A tryptophan on a strand of the target marks this site, amid phenylalanines and small aliphatic residues, with a loop bearing acidic side chains alongside. The target is the UPF0225 protein HNO83_13795 from Actinomycetes, possibly one domain of it, and the binder is a nanobody.

Target sequence: MTSRCPCLSGETYDACCGPLHRGEPAPTAERLMRSRFSAFALGDAGYLLRSWHPSTRPSALELDPGLTWYRLDIEHAERGGPFDRDGVVAFTAYYKGSERGSVHEVSRFVREGRDWFYLDALTAP

Starting nanobody, numbered sequentially rather than by an antibody scheme: QLQLVESGGGLVQAGGSMRLSCAASRNELFGWSGWHRQAPGKQRELVAKITPWIKIYADSVKGRFTISRDNTKNTVYLQMNSLKVEDTAVYYCAARAYGKTEDYWGQGTQVTVSS

Predicted starting complex, target first:
């Protein structure tokens, strides 16, 4: 597949988020964040649930098929590297549907073993 | 300061429908908003939650209830169809402003489903 990865890393899907969607562990929190954005763009609810930490994972979720997620800007990351056990990624994600919009979010991630998981959105202290 | 005001509750026959509304007292960007309920003698439970990304439903209401949001009215809705006696509870609107740590709760509205 030569399609550009939805996360706009500049790589093809098969060279970027595809391997993670197929089961390879994300090496960093940022890579997990990009893979989850691509899953939202592709409507892959299964991947979203699998990459969600069990302590915060909903039993089921519903994606809005009327929304198109088309852009991700990673703004800041704290920790989340290959040797870290937690990390925080701040980003802006852009969508369109009946109107255009964006979401500014600071997400927390934790690593258990070799696997990074999305934990939740960090709220202001 | 910020207040959430529920409306639309009341008495309804089993099999019927009802729509709850929750208006915020000011224009606020919420990271999530939704509905919880508490039946007599039971713990409060999540009914439905909406974020910019997803909707989440309790298994007991999936397929019957629909959460939605109108950002222009700063209002979240819960459409409840095919109501059952087991849905009888006080329903609370709740939300967390984007980037904040505090949850805001409404005072609750009674929904009573008669057989």
């Amino acid at each position: 597949m030569t399609s550009r990865c939805p996360c706009l890393s500049g790589e093809t899907y098969d060279a970027c988020c595809g391997p993670l969607h197929r089961g390879e562990p994300a090496p960093t929190a940022e890579r997990l964040m990009r893979s989850r954005f691509s899953a939202f763009a592709l409507g892959d609810a299964g991947y979203l649930l699998r990459s969600w930490h069990p302590s915060t994972r909903p039993s089921a979720l519903e994606l809005d098929p009327g929304l198109t997620w088309y852009r991700l800007d990673i703004e800041h990351a704290e920790r989340g590297g290959p040797f870290d056990r937690d990390g925080v990624v701040a980003f802006t994600a852009y969508y369109k549907g009946s109107e255009r919009g964006s979401v500014h979010e600071v997400s927390r991630f934790v690593r258990e073993g070799r696997d990074w998981f999305y934990l939740d959105a960090l709220t202001a202290p | 300061q910020l207040q959430l005001v529920e409306s639309g509750g009341g008495l309804v026959q089993a099999g019927g429908s009802m729509r709850l509304s929750c208006a915020a007292s000011r224009n606020e960007l919420f990271g999530w908003s939704g509905w919880h309920r508490q039946a007599p003698g039971k713990q409060r439970e999540l009914v439905a939650k909406i974020t910019p990304w997803i909707k989440i439903y309790a298994d007991s209401v999936k397929g019957r209830f629909t959460i939605s949001r109108d950002n222009t009215k700063n209002t979240v809705y819960l459409q409840m169809n095919s109501l059952k006696v087991e849905d009888t509870a006080v329903y609370y609107c709740a939300a967390r402003a984007y980037g904040k740590t505090e949850d805001y709760w409404g005072q609750g509205t009674q929904v009573t489903v008669s057989s």

All structures and binding effects described here are computed, not measured. Each round mutates the incumbent, the best design so far.

## Round 1: positions 53 and 55

In CDR2, p.Trp53Gly/p.Lys55Arg removes an indole lodged among target Phe37, Phe40, Trp69, Phe91, Ala93 and Val103 and hydrogen-bonded to Glu105. It also replaces a lysine whose backbone pairs with target Glu62. Scoring the pair suggests poorer predicted binding. No reliable pose emerges, but emptying the hydrophobic pocket is a plausible cause.

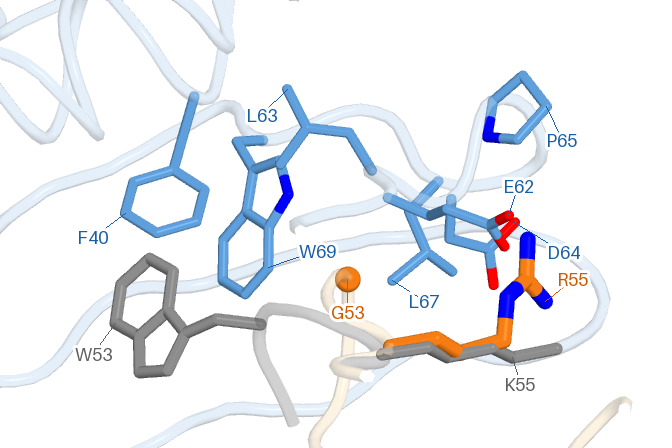
Mutations p.Trp53Gly/p.Lys55Arg near target Phe40, Glu62 and Trp69, with old side chains gray, new ones orange and target residues blue. Only one of the repeated predictions is pictured each time, with dashes for its possible hydrogen bonds; a bond that most other predictions lack is treated as absent in the text.

## Round 2: positions 56 and 101

With p.Ile56Leu/p.Thr101Ile, the binder exchanges an isoleucine resting on target Pro58 and a CDR3 threonine grazing target Thr123. The predicted outcome is a large loss of binding. The variant cannot be placed confidently, so contacts offer no explanation.

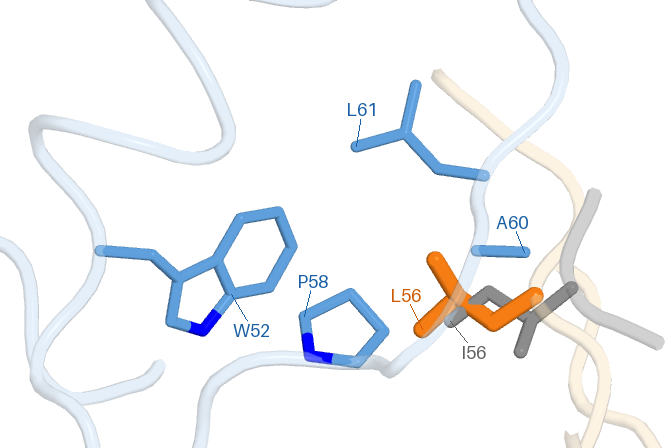
Mutation p.Ile56Leu beside target Trp52, Pro58 and Leu61.

## Round 3: positions 96 and 100

The pair p.Arg96Asp/p.Lys100Leu alters CDR3, where Arg96 brushes target Thr123 and the Lys100 backbone hydrogen-bonds to it. If it goes ahead, the incumbent is expected to remain the better binder. Losing positive charge may matter, although there is no dependable pose to show how.

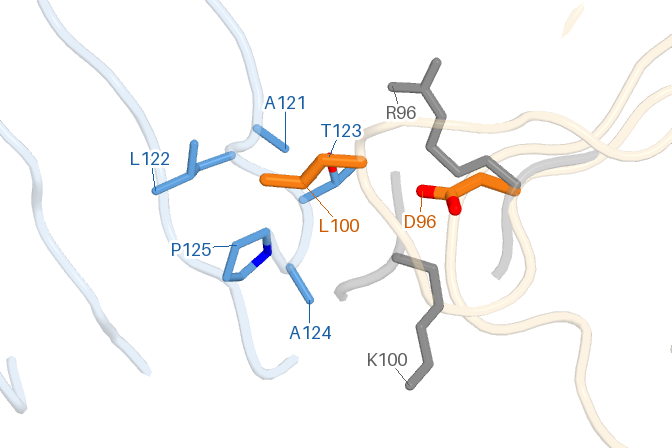
Mutations p.Arg96Asp/p.Lys100Leu, laid onto the earlier design's pose, near target Thr123 and Ala124.

## Round 4: positions 96 and 101

Both residues replaced in p.Arg96Tyr/p.Thr101Gln only skim target Thr123. The binder bearing these mutations is predicted to hold the target less well than the incumbent. Its placement is uncertain, and the faint original contacts do not explain the loss.

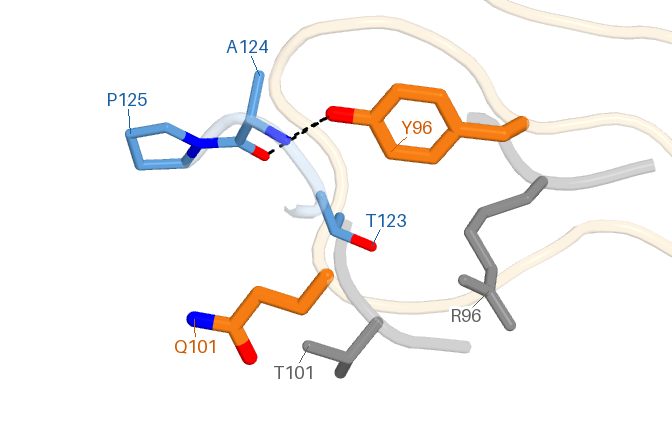
Mutations p.Arg96Tyr/p.Thr101Gln beside target Thr123, Ala124 and Pro125.

## Round 5: positions 52 and 55

In p.Pro52Val/p.Lys55Arg, the outgoing proline lies against target Val103, and the lysine against target Glu62. Per the prediction, the pair appears to boost binding, and it is carried forward.

Binder Val52 keeps target Val103 and also reaches Trp69 and Tyr95. Binder Arg55 preserves the backbone bond to target Glu62 and adds a salt bridge to Asp64. Wider hydrophobic burial and charge pairing probably both help, though neither is tested alone.

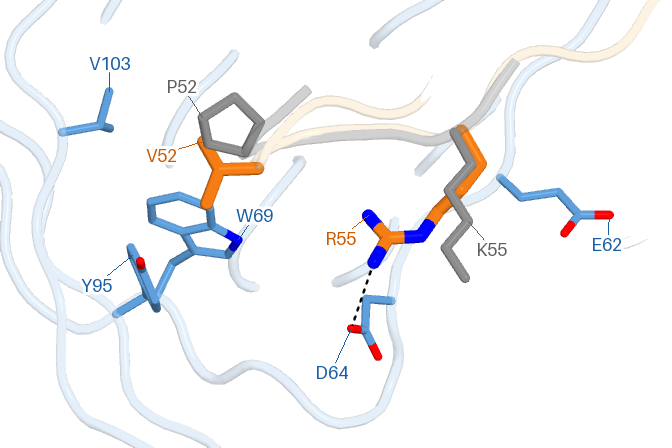
Mutations p.Pro52Val/p.Lys55Arg among target Glu62, Asp64, Trp69, Tyr95 and Val103.

## Round 6: positions 53 and 54

Next, p.Trp53Ile/p.Ile54Met replaces the pocket indole and its neighbour, which nestles against target Phe40, Trp52 and Leu61. Introduced into the incumbent, the pair produces a large loss in computed binding. No trustworthy pose results. Isoleucine may fit the flat indole's space poorly, and flexible methionine may cost more to immobilize.

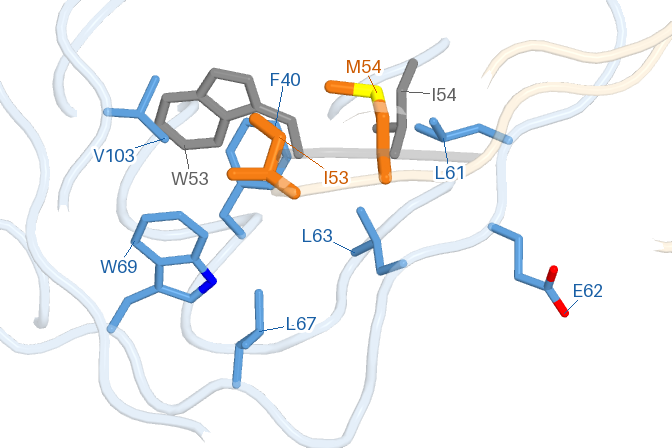
Mutations p.Trp53Ile/p.Ile54Met near target Phe40, Leu61 and Trp69.

## Round 7: positions 53 and 98

The pair p.Trp53Gly/p.Tyr98Arg removes the pocket indole and a CDR3 tyrosine that, in this incumbent, touches target Thr123 and hydrogen-bonds to the His104 backbone. Scoring suggests essentially unchanged predicted binding, and the incumbent stays.

Binder Gly53, Tyr57 and Gly99 form backbone bonds with target Asp64, Ala60 and Ala124 respectively, while binder Arg98 bonds to the target backbone at Ser102 and Pro125. These bonds may offset the missing indole and the salt bridge to target Asp64, which is also lost.

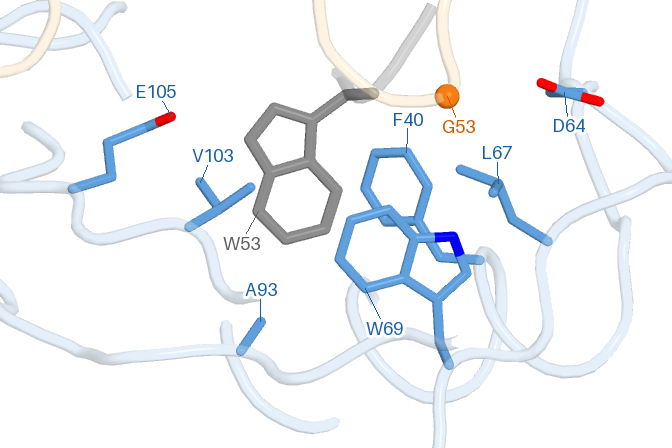
Mutation p.Trp53Gly amid target Phe40, Asp64, Trp69 and Glu105.

## Round 8: positions 31 and 56

In p.Gly31Ile/p.Ile56Phe, larger residues replace a CDR1 glycine with no lasting contact and the isoleucine on target Pro58. The modelled outcome is a large loss of binding. With no credible pose, crowding by the phenyl ring is only a conjecture.

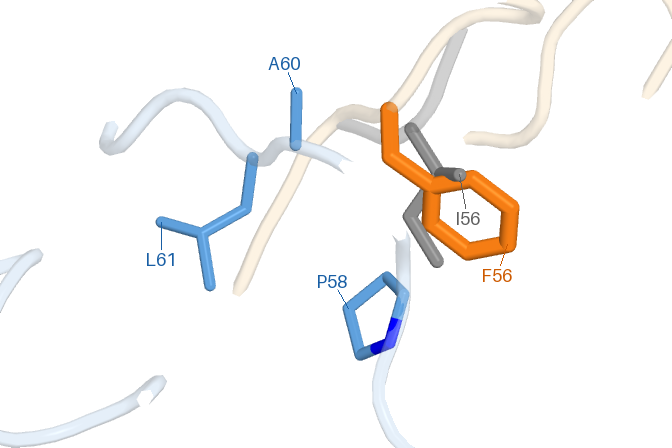
Mutation p.Ile56Phe beside target Pro58, Ala60 and Leu61.

## Round 9: positions 31 and 57

The pair p.Gly31Met/p.Tyr57Phe changes the same glycine and a tyrosine that lightly meets target Ser59 and Glu62. With these mutations in place, the incumbent is predicted to be outperformed, and the variant succeeds it.

Binder Met31 reaches target Thr123, Phe57 settles against target Glu62, and the unchanged Tyr98 gains packing and a hydrogen bond with target Glu105. The gain plausibly reflects this broader interface, though it cannot be assigned to either mutation.

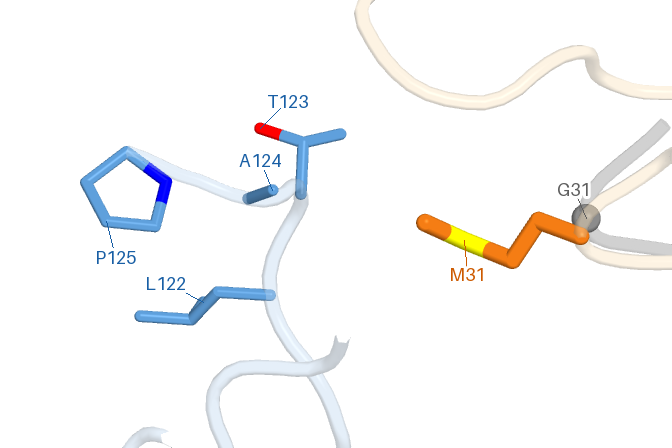
Mutation p.Gly31Met near target Leu122, Thr123 and Ala124.

## Round 10: positions 53 and 55

With p.Trp53Ser/p.Arg55Lys, the binder trades the pocket indole and the arginine paired with target Asp64. The resulting design is predicted to bind far worse than the incumbent. Within the pocket, serine touches only target Phe40 and Trp69, while lysine keeps the backbone bond without the salt bridge. Binder Tyr98 also releases target Val103 and Glu105, so several losses probably accumulate.

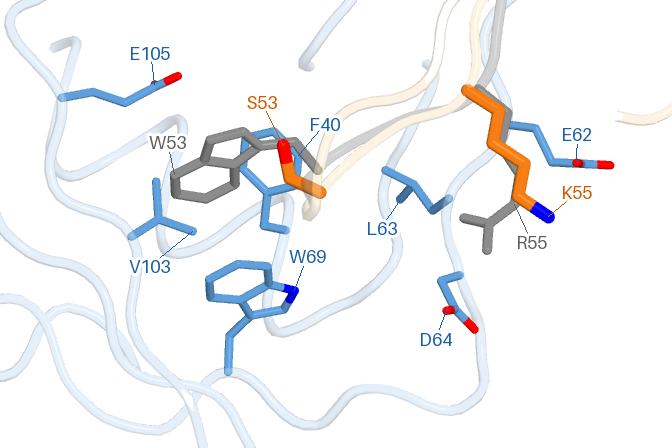
Mutations p.Trp53Ser/p.Arg55Lys near target Phe40, Asp64 and Trp69.

## Round 11: positions 53 and 55

The same pocket contacts and salt bridge are at issue in p.Trp53Val/p.Arg55Asn. By the calculation, the pair appears to compromise binding severely. The pose is unresolved, but valine's small size and asparagine's lack of charge are likely liabilities.

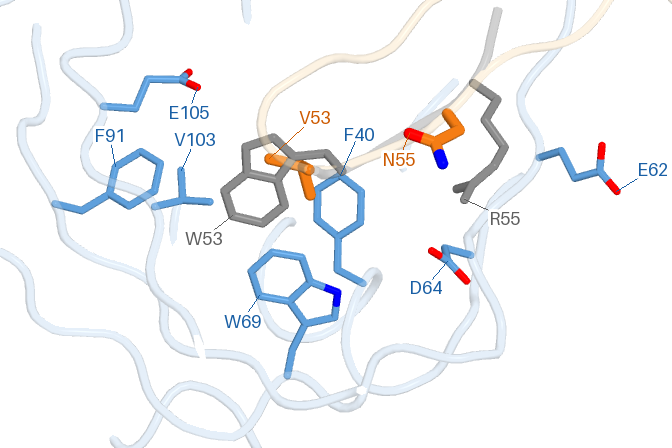
Mutations p.Trp53Val/p.Arg55Asn near target Asp64, Trp69 and Phe91.

## Round 12: positions 54 and 56

In p.Ile54Leu/p.Ile56Thr, the first isoleucine contacts target Phe40, Trp52 and Leu61, and the second Pro58. Introduced into the incumbent, the pair produces no net change in predicted binding and is not retained.

Binder Leu54 keeps target Phe40 and Trp52, while Thr56 covers target Pro58 and Leu61. Threonine shares isoleucine's beta branch, which leucine and phenylalanine lack, so shape may matter at position 56.

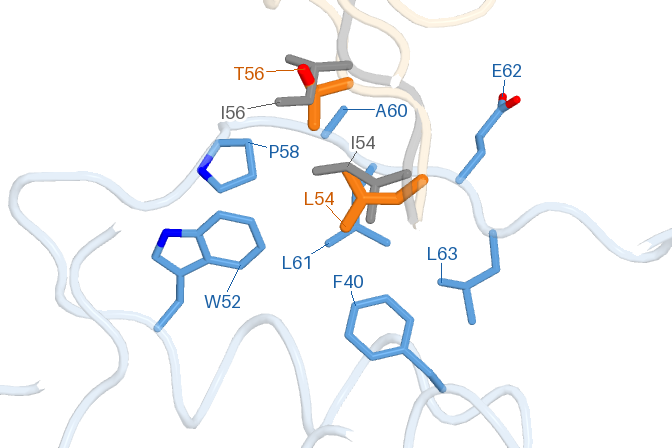
Mutations p.Ile54Leu/p.Ile56Thr among target Phe40, Trp52, Pro58 and Leu61.

## Round 13: positions 53 and 98

The pair p.Trp53His/p.Tyr98His shrinks two rings that both touch target Val103 and hydrogen-bond to Glu105. Scoring suggests much poorer predicted binding. Binder His53 retains target Phe40, Trp69 and Val103, but His98 makes no steady contact. Neither bonds to target Glu105, perhaps because imidazole has too short a reach.

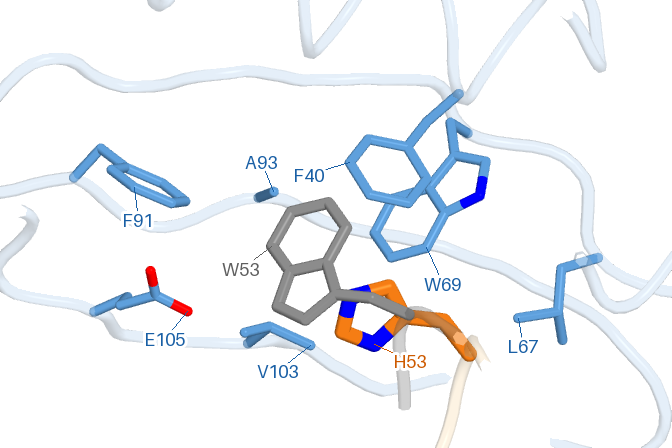
Mutation p.Trp53His amid target Phe40, Trp69, Val103 and Glu105.

## Round 14: positions 54 and 57

With p.Ile54Val/p.Phe57Ile, the binder shortens the residue on target Phe40, Trp52 and Leu61 and gives up the ring on target Glu62. The computed outcome is no real change in binding, and the incumbent stands. Valine loses target Trp52 and isoleucine scarcely meets Glu62, which suggests that these particular contacts contribute little.

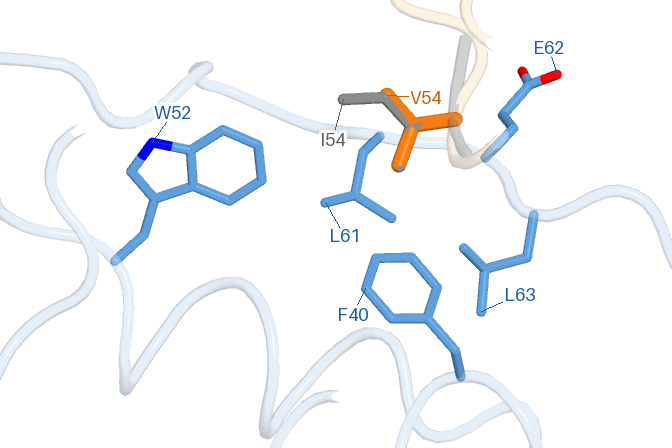
Mutation p.Ile54Val beside target Phe40, Trp52 and Leu61.

## Round 15: positions 53 and 54

The pair p.Trp53Gly/p.Ile54Leu deletes the pocket indole and reshapes its neighbour on target Phe40, Trp52 and Leu61. If it goes ahead, the incumbent is expected to be the better binder. Glycine pairs with the target Asp64 backbone and leucine adds target Leu63. These gains apparently cannot cover the vacated pocket and binder Tyr98's lost bond to target Glu105.

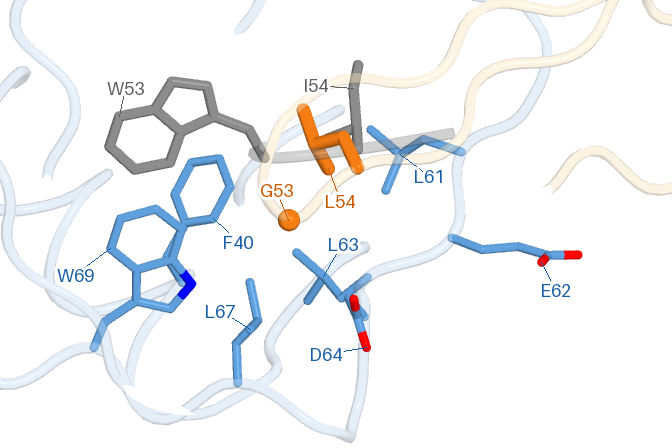
Mutations p.Trp53Gly/p.Ile54Leu near target Phe40, Leu63, Asp64 and Trp69.

## Round 16: positions 56 and 98

In p.Ile56Asn/p.Tyr98His, the isoleucine on target Pro58 is replaced along with the tyrosine on target Val103 and Glu105. This binder is predicted to hold the target far less well than the incumbent. Asparagine still touches target Pro58, histidine bonds instead to the target His104 backbone, and binder Trp53 loses target Phe37. The missing tyrosine contacts and a polar amide against proline may both contribute.

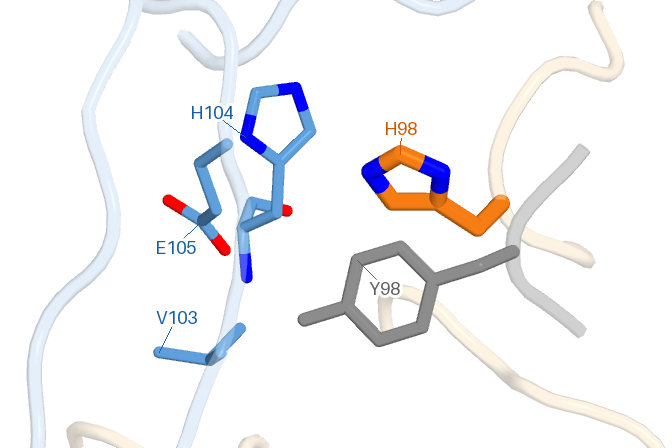
Mutation p.Tyr98His beside target Val103, His104 and Glu105.

## Round 17: positions 29 and 53

The pair p.Leu29Asp/p.Trp53Gly replaces a CDR1 leucine that grazes target Ser102, together with the pocket indole. Per the prediction, it appears to compromise binding. Aspartate finds no stable partner. Glycine again bonds to the target Asp64 backbone, but binder Arg55 loses its salt bridge, probably compounding the cost of the empty pocket.

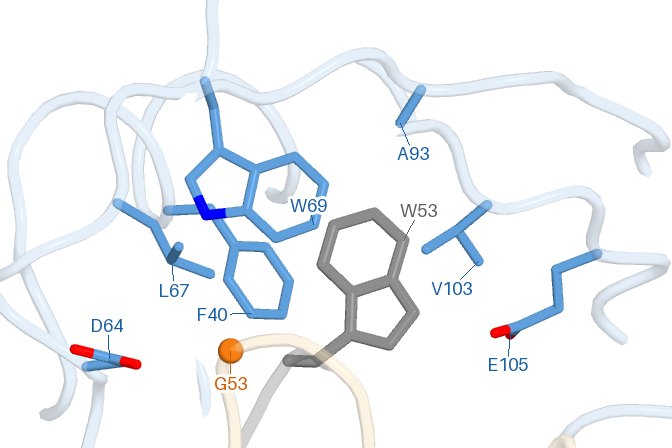
Mutation p.Trp53Gly near target Phe40, Asp64, Trp69 and Val103.

## Round 18: positions 54 and 57

In p.Ile54Asn/p.Phe57Leu, the outgoing isoleucine sits on target Phe40, Trp52 and Leu61, and the phenylalanine on Glu62. Introduced into the incumbent, the pair produces a large predicted loss of binding. No firm pose is available. Since position 57 has tolerated an aliphatic residue, burial of the polar asparagine is the likelier cause.

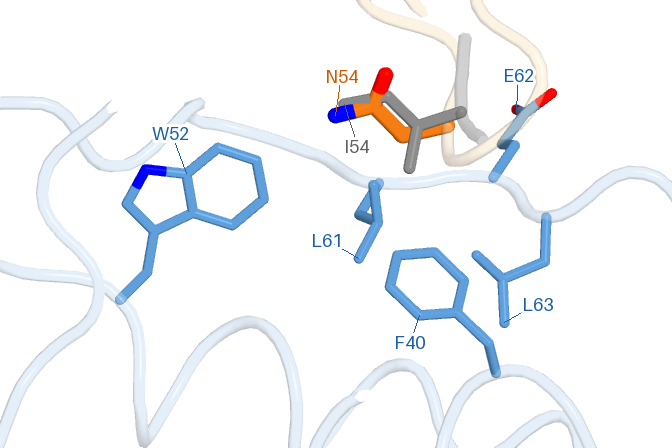
Mutation p.Ile54Asn beside target Phe40, Trp52 and Leu61.

## What the target wants

The best design is that of round 9, carrying p.Gly31Met/p.Pro52Val/p.Lys55Arg/p.Tyr57Phe. It is predicted to bind far better than the starting nanobody, and its interface is modelled with moderate confidence.

Final sequence: QLQLVESGGGLVQAGGSMRLSCAASRNELFMWSGWHRQAPGKQRELVAKITVWIRIFADSVKGRFTISRDNTKNTVYLQMNSLKVEDTAVYYCAARAYGKTEDYWGQGTQVTVSS

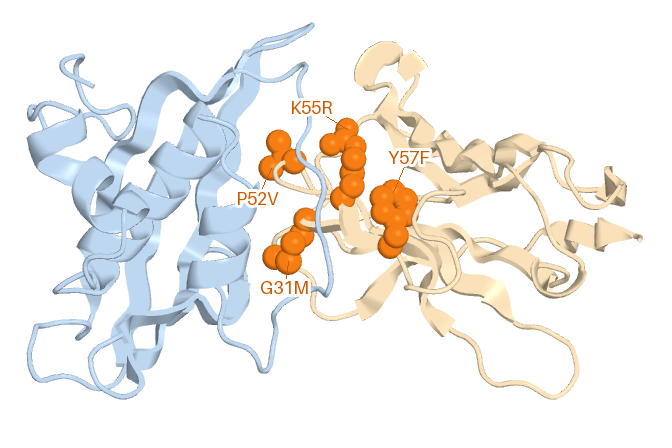
The final complex, with the target pale blue, the binder pale orange and side chains that differ from the start as orange spheres.

The predictions favor an interface carried by CDR2. Binder Trp53 fills the pocket around target Phe40, Trp69 and Phe91 and bonds to Glu105. Beside it, the favored residues are valine at 52, an aliphatic side chain (isoleucine, leucine or valine) at 54, arginine at 55 to pair with target Asp64, and a beta-branched residue at 56 against target Pro58. Binder Tyr98 gives a further hold on target Glu105, while the binder's Met31 and the more replaceable Phe57 extend the rim.

The predictions disfavor smaller residues at binder position 53, although glycine breaks even when accompanied by Arg98. They also disfavor variants with asparagine or methionine at 54, leucine, phenylalanine or asparagine at 56, histidine at 98, or the changes tried at 96, 100 and 101. Because every mutation is tested with a partner, each preference for a single position remains an inference.